# A helical minibinder against a DUF4376 protein

A lone tryptophan stands out on one face of the DUF4376 domain-containing protein from *Phenylobacterium deserti*. It shares this mostly helical surface with aliphatic side chains, small hydroxyl groups and scattered charges.

Target sequence: MPQPFEAFRRRKLAEVNAAYAEYLAKGFPTAPFEGEPEPETLQCRHDTDRTNWISLQIACFATRDAGLEGELIPAPGIRCTSNRMYRITYGDALARLWVLFDQANAAQANFWRLKDAVRDCPTRQALNDIDLSEGWP

Starting minibinder, 69 residues: SRAREREIRILQRAKELAEELLAFYSAADDDDDDDDDDDDDDAANRRQMRNILPDVISVLSHQIRRLLN

The two are predicted to dock like this:
């Protein structure tokens, strides 16, 4: 059987994972789209979302080689949490993806920081003192 | 159409880039069995990219096939 302290540490790690998932569930703000005043957010909750964004990012890079940044991304475009979809240029998409990944990477860095803090704790009191709400972008 | 042909060319180039990236992240390390990667963010990123890039290539391949049909 695991020692009671190690079971408590594992529970705290699960809480870190849950905090990260909860943060990601909020989505990532993106600049208003032309002609649409409503704010939009992009979802990057899990590997499937990230896969789709990286696929688009790589396609954006391919247009830079050919000078085609002004072409529209494939239909139906970027789908936002509102379920609205926007066919924007590859250039605009790349700019939005830089902002998205900058924020997603900062959240991932805080996730790793919290995991390290939990692993390095020597006591239950130190584990209880870790603030899971801190450090999110 | 010419627009469709351009879209196919862009996606084909994107797929080539993704395949090159996968080869890059797959190269040279015999140590593919790391524990928790909190001490080396570059190793964590490399593993994440190795895991995701096959799916990226699949997505791009599917998009290309759809446009060719």
């Amino acid at each position: 059987m695991p020692q009671p302290f190690e079971a408590f540490r594992r529970r705290k790690l699960a809480e870190v994972n849950a905090a990260y998932a909860e943060y990601l569930a909020k989505g990532f703000p993106t600049a208003p789209f032309e002609g649409e005043p409503e704010p939009e957010t992009l979802q990057c909750r899990h590997d499937t979302d990230r896969t789709n964004w990286i696929s688009l990012q790589i396609a954006c890079f391919a247009t830079r080689d050919a000078g085609l940044e002004g072409e529209l991304i494939p239909a139906p475009g970027i789908r936002c949490t509102s379920n609205r979809m926007y066919r924007i240029t590859y250039g605009d998409a790349l700019a939005r993806l830089w902002v998205l990944f900058d924020q997603a990477n900062a959240a991932q860095a805080n996730f790793w920081r919290l995991k390290d803090a939990v692993r390095d704790c020597p006591t239950r009191q130190a584990l209880n003192d870790i603030d899971l709400s801190e450090g999110w972008p | 159409s010419r627009a469709r042909e351009r879209e196919i060319r862009i996606l084909q180039r994107a797929k080539e880039l993704a395949e090159e990236l996968l080869a890059f992240y797959s190269a040279a390390d015999d140590d593919d069995d790391d524990d928790d990667d909190d001490d080396d963010d570059d190793a964590a990123n490399r593993r994440q990219m190795r895991n995701i890039l096959p799916d990226v290539i699949s997505v791009l391949s599917h998009q290309i096939r759809r446009l060719l049909n």

Every structure here, and every gain, loss or lack of change, is a computational estimate rather than a measurement.

The tryptophan is target W112. At the start, the binder's first helix lies across target I58, A59 and A62 and forms salt bridges with target D65 and E71. Its second helix covers target R50, T51, I54 and S55. All mutations are in the binder, and each design is built on and compared with the running best.

## The two helices and the central ridge

L17R with L53F gives a far poorer predicted binder, and the starting design stands. Binder L17 in the first helix rests against target A62, while L53 in the second grazes target I58. The mutant has no reliable placement on the target. Partly burying a charge may be the problem, though the larger phenylalanine could also contribute.

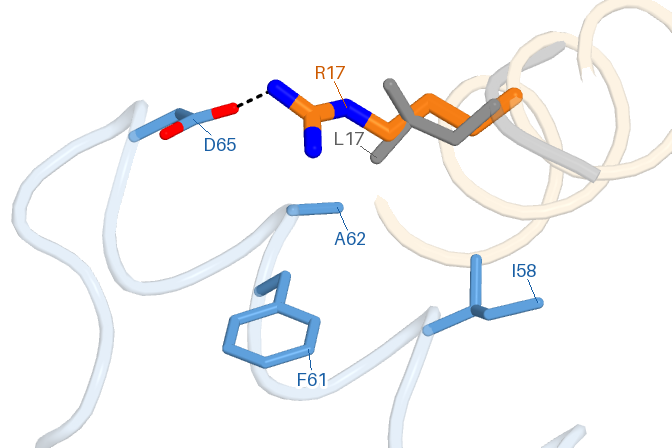
L17R is shown with target I58, F61, A62 and D65, with the old side chain gray, the new one orange and the target residues blue. Dashes in these pictures mark polar contacts in a single prediction; only those that persist from model to model count as bonds in the text.

With A14F and V59A, predicted affinity decreases sharply. Binder A14 fits against target I58 and A59, whereas binder V59 only skims target T51, N52 and S55. No dependable complex emerges, plausibly because a phenyl ring cannot fit where a methyl group lets the helices approach closely.

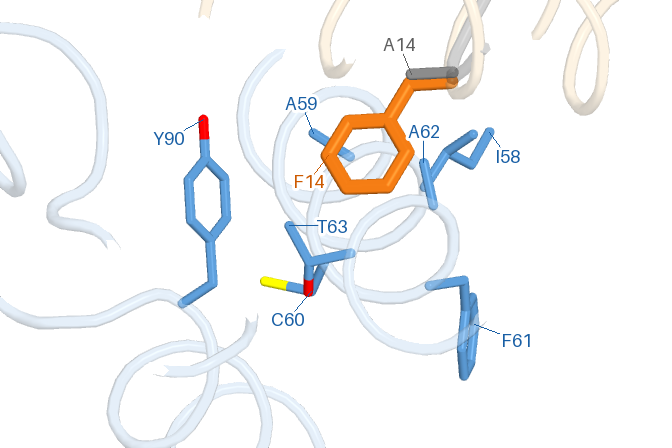
A14F is laid onto the earlier design's pose, near target I58, A59, A62 and Y90.

The pair R6F and D37T is expected to hurt badly. Binder R6 forms a salt bridge with target E71, and D37 in the binder's loop has no lasting partner. Phenylalanine cannot replace the ion pair, but with the mutant's position uncertain, neither mutation can be singled out.

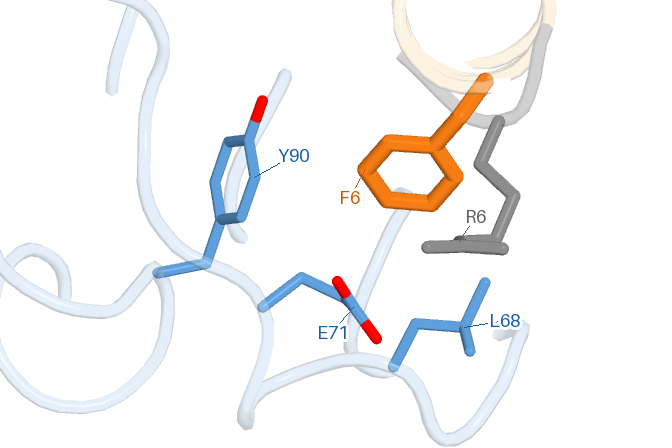
R6F appears with target L68, E71 and Y90.

A design carrying E7R and L60Y is predicted to bind better and becomes the running best. Binder L60 touches target S55; the tyrosine keeps that contact, hydrogen-bonds to the serine's backbone and reaches target I58. Binder M49 also gains target I54, while binder V56 loses target T51 and I54. In the first helix, E7R trades contact with target P74 for a like charge near target R87. The tyrosine, offering both a ring and a hydroxyl, therefore seems the likelier contributor, although it is not tested alone.

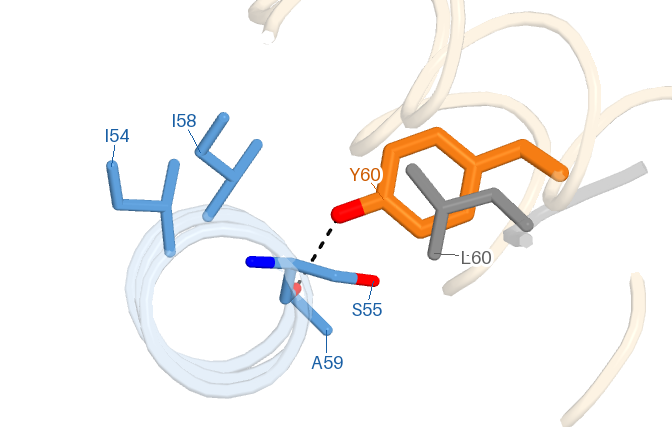
L60Y is shown beside target I54, S55, I58 and A59.

## The second helix and the margins of the site

Combining D41Y with Y60V makes a much poorer predicted binder, with no well-defined complex. Binder D41 lies against target W112, where a ring may be too bulky. Farther along the same helix, valine lacks the reach and hydroxyl that binder Y60 uses at target S55 and I58.

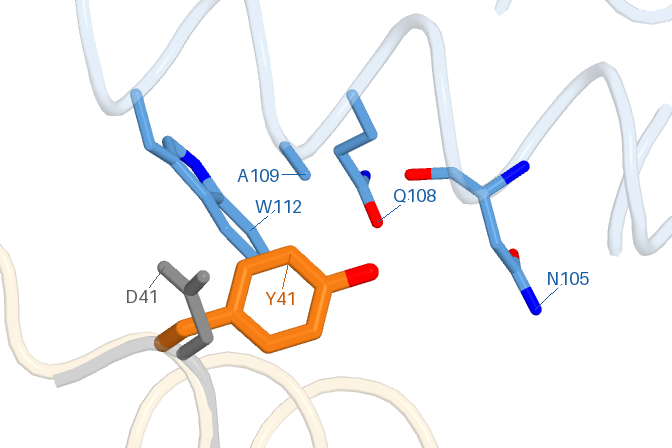
D41Y is overlaid on the earlier design's pose, with target N105, Q108, A109 and W112.

R9Q and A27S leave predicted affinity about the same and are not kept. Binder Q9 brushes target A66 as well as L68, and loop position 27 stays out of steady contact. Binder D39 comes near the like charge of target D116, with no evident net cost.

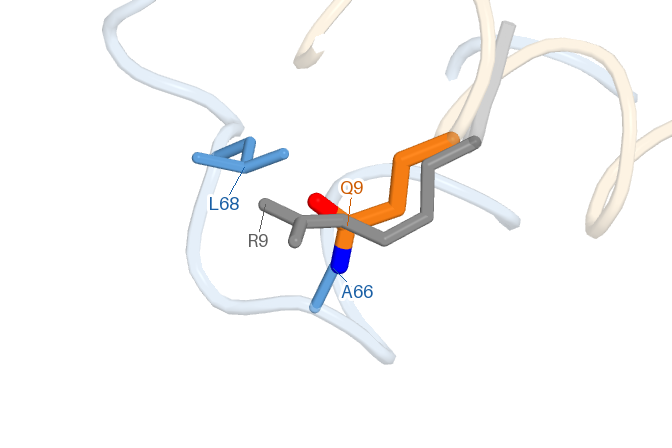
R9Q is drawn with target A66 and L68.

With M49S and Y60L, the design is predicted to bind far worse. Serine offers little to replace methionine's contact with target I54, and leucine cannot hydrogen-bond to target S55 through its side chain. The mutant cannot be placed with confidence, perhaps because two supports of the second helix weaken together.

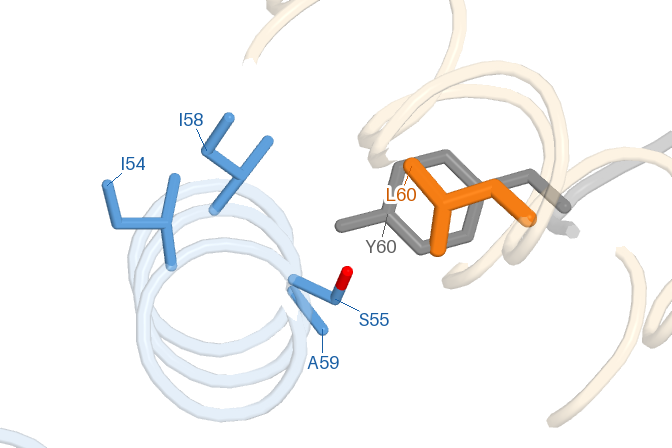
Y60L appears beside target I54, S55, I58 and A59.

R9M plus Q48E is expected to make little difference, so the running best stands. Binder M9 grazes target L68, as arginine does. Binder E48 turns a glancing contact into a salt bridge with target R50, but sits near acidic target D47, and binder I52 loses its contact with that arginine. These effects may cancel.

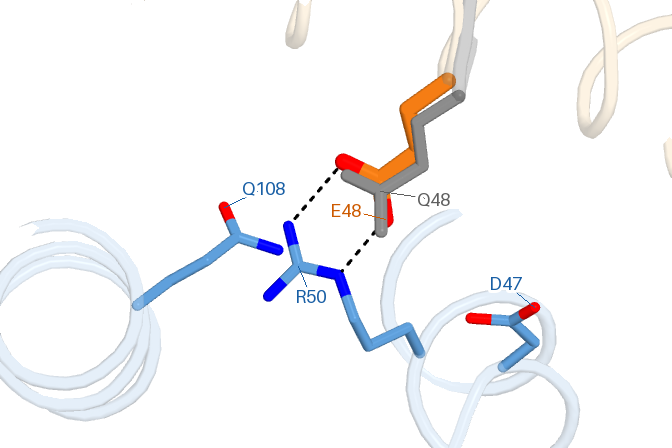
Q48E is shown with target D47, R50 and Q108.

Predicted affinity decreases steeply with A14M and I52T, and the binding geometry becomes uncertain. Methionine may crowd target I58 and A59, as suspected for phenylalanine. Threonine, meanwhile, shrinks the nonpolar surface that binder I52 presents to target R50, T51 and I54.

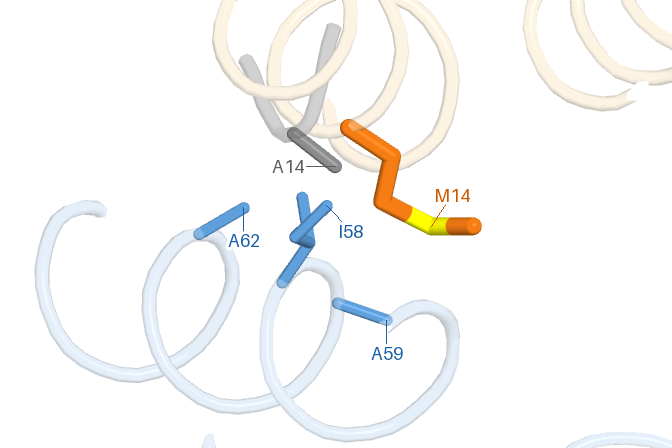
A14M is drawn beside target I58, A59 and A62.

## The tryptophan flank

D39E with N45H yields a better predicted binder, and both mutations carry forward. Binder loop position 39 has no steady partner before or after, and position 45 only brushes target W112 in either form. Binder R7 gains contact with target P74, far from both mutations. The contacts do not clearly explain the gain.

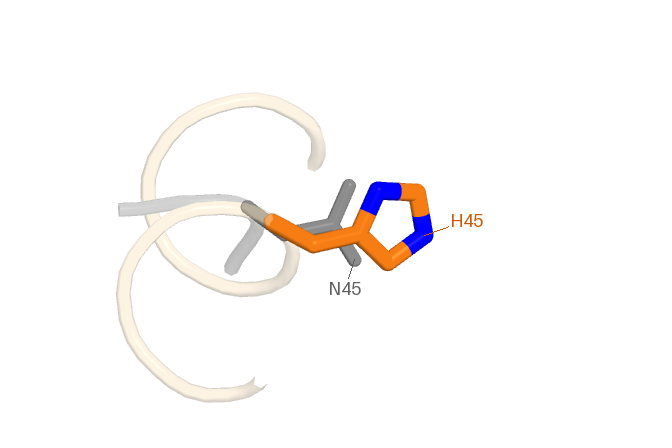
N45H is shown with no target residue close enough to be drawn.

Together, D41W and V56H are expected to hurt greatly. In the running best, binder D41 meets target A109 and binder V56 meets target S55. Both partners are small, so the larger rings may obstruct a close approach, though there is no trustworthy mutant complex to confirm it.

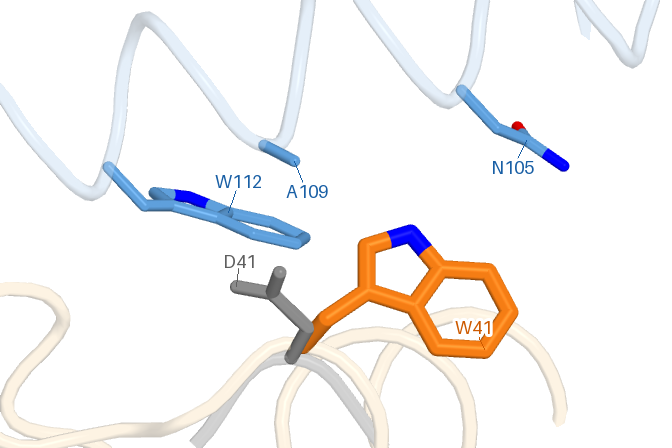
D41W is laid onto the earlier design's pose, beside target N105, A109 and W112.

The design with L17K and A44L is predicted to bind much worse and finds no settled position. Binder L17 lies against target F61 and A62, and binder A44 against target W112. As with arginine, a charge at position 17 probably suits this nonpolar patch poorly, although leucine at 44 may share the blame.

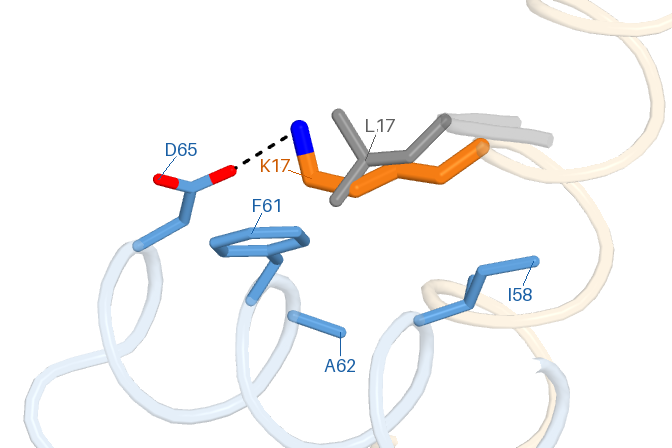
L17K appears with target I58, F61, A62 and D65.

## The first helix and the acidic rim

Predicted affinity holds roughly steady with R6N and R9F, which are not retained. Binder position 6 gives up its salt bridge to target E71 and touches target L68, while binder F9 settles against target A66 and L68. The new packing may offset the lost ion pair, which is evidently dispensable in this setting.

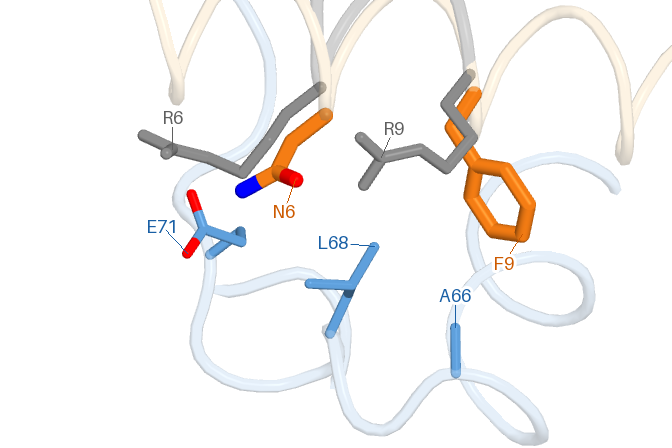
R6N and R9F are shown with target A66, L68 and E71.

R13Q and H45S produce a far poorer predicted binder with no reliable docking. Binder R13 lies over target A62 and pairs with target D65, while binder H45 merely skims target W112. Losing the arginine's charge and length is a plausible cause, but H45 belongs to an earlier favorable pair and may matter too.

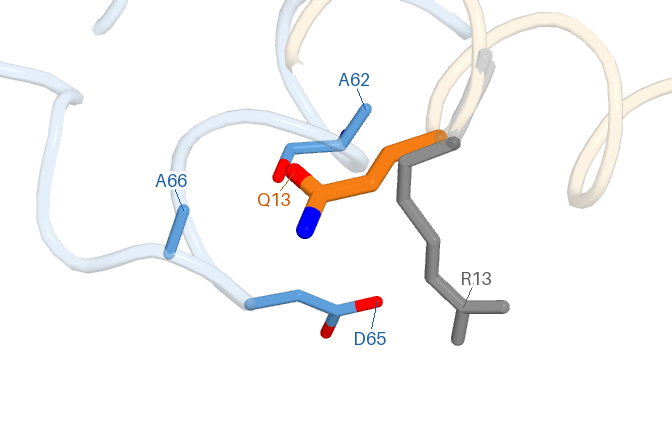
R13Q is overlaid on the earlier design's pose, near target A62, D65 and A66.

When R13D accompanies Q48K, predicted affinity decreases greatly. Aspartate would face target D65 with a like charge, and lysine replaces a glutamine at the fringe of target D47, R50 and Q108. Repulsion is a reasonable inference, though the mutant's contacts are unresolved.

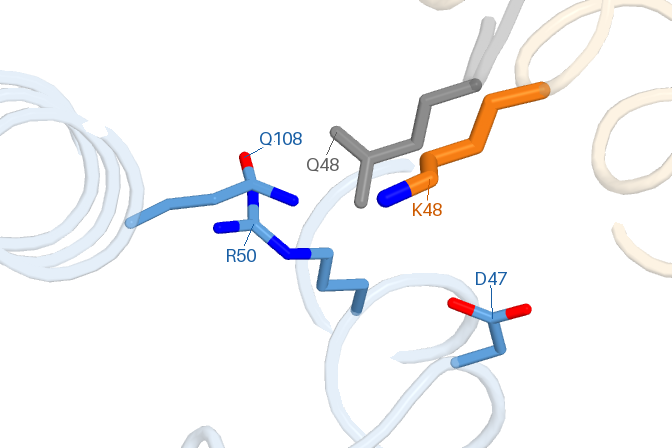
Q48K is drawn with target D47, R50 and Q108.

## The exposed edges

D55K and V59D are expected to help, and this design becomes the running best. Binder K55 grazes target T51, as the aspartate does. Binder D59 brushes target S55, where valine by now has no steady contact, and binder R7 loses target P74. These light contacts do not account for the improvement; redistributed charge along the second helix is one possibility.

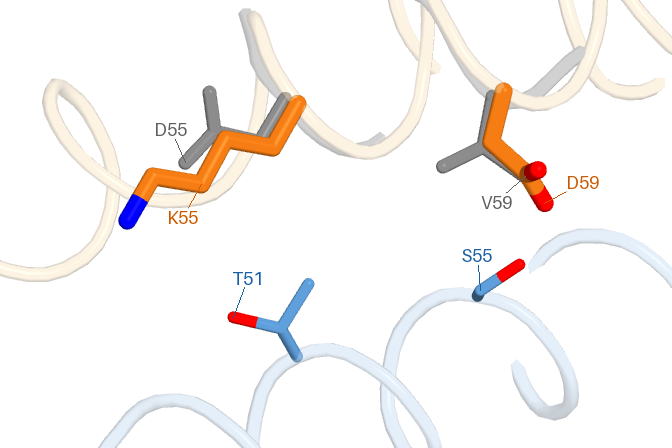
D55K and V59D appear with target T51 and S55.

With Q12E and D30I, the design is predicted to bind about as well and is set aside. Neither position engages the target steadily, before or after. Elsewhere, binder L17 gains target I58 and binder Q48 hydrogen-bonds to target D47, without evident benefit.

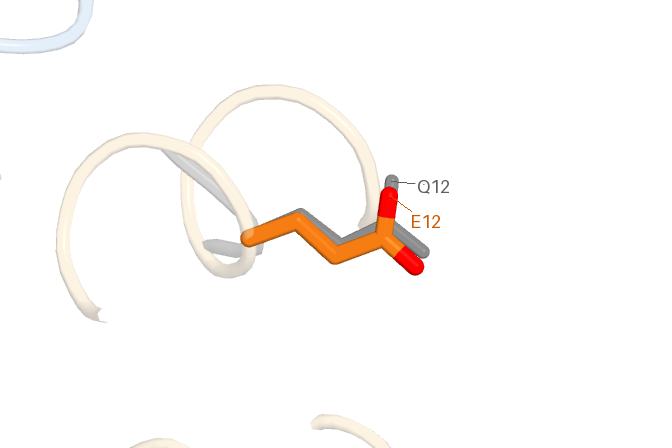
Q12E is shown with no target residue near enough to be drawn.

R9M and N51K are expected neither to help nor to hurt, and the running best is unchanged. Binder M9 skims target A66 as well as L68. Binder K51 forms a salt bridge with target D47, where asparagine has no lasting partner. An exposed ion pair competes with water, which may explain why it adds so little.

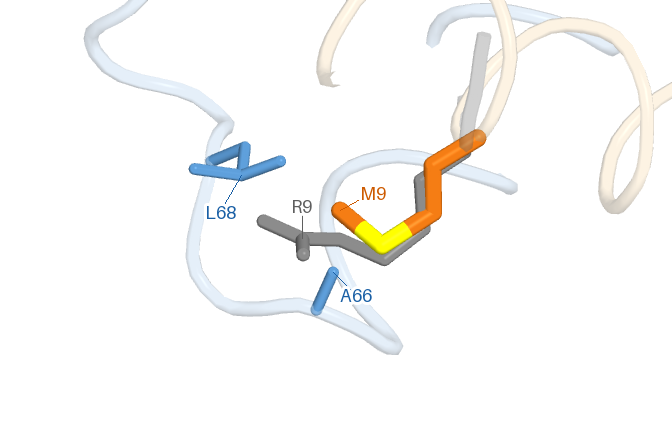
R9M is drawn beside target A66 and L68.

S26T with A44Q gives a comparable predicted binder and is not adopted. Binder position 26 remains without a steady partner, while binder Q44 keeps alanine's contact with target W112 and adds a hydrogen bond to it. The cost of stripping water from the amide may balance that bond.

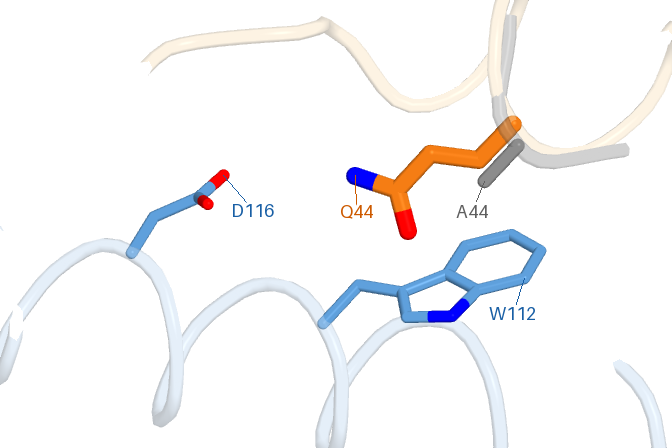
A44Q appears with target W112 and D116.

## The interface as a whole

The best design overall carries E7R, D39E, N45H, D55K, V59D and L60Y, and is predicted to bind far better than the start, with a confidently modelled interface.

Final sequence: SRARERRIRILQRAKELAEELLAFYSAADDDDDDDDDDEDDDAAHRRQMRNILPKVISDYSHQIRRLLN

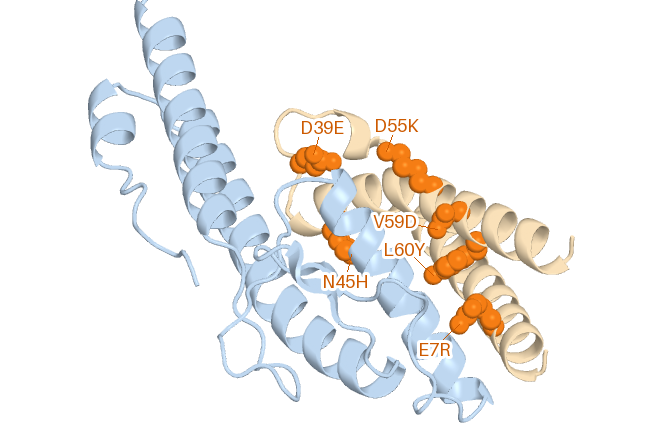
The final complex has the target in pale blue and the binder in pale orange, with side chains that differ from the start as orange spheres.

On the binder's first helix, the predictions favor a closely fitted nonpolar stripe: I10 against target T63, L68 and Y90, a small A14 against target I58 and A59, L17 against target F61 and A62, and A18 and L21 over target I58. Binder R13 supplies a positive partner for target D65, whereas the bridge from binder R6 to target E71 appears replaceable when nearby packing increases.

On the second helix, they favor tyrosine at 60, reaching target I58 and the backbone of target S55, and nonpolar M49, I52 and V56 along the target stretch from R50 to S55. Compact binder D41 and A44 meet target W112, with glutamine also tolerated at 44.

Because the mutations come in pairs, the cautions are inferences. The predictions disfavor bulk at binder position 14, aromatic rings at 41, positive charge at 17, loss of arginine at 13 and a change from tyrosine to an aliphatic residue at 60. Extra salt bridges and hydrogen bonds at the edges bring little predicted gain.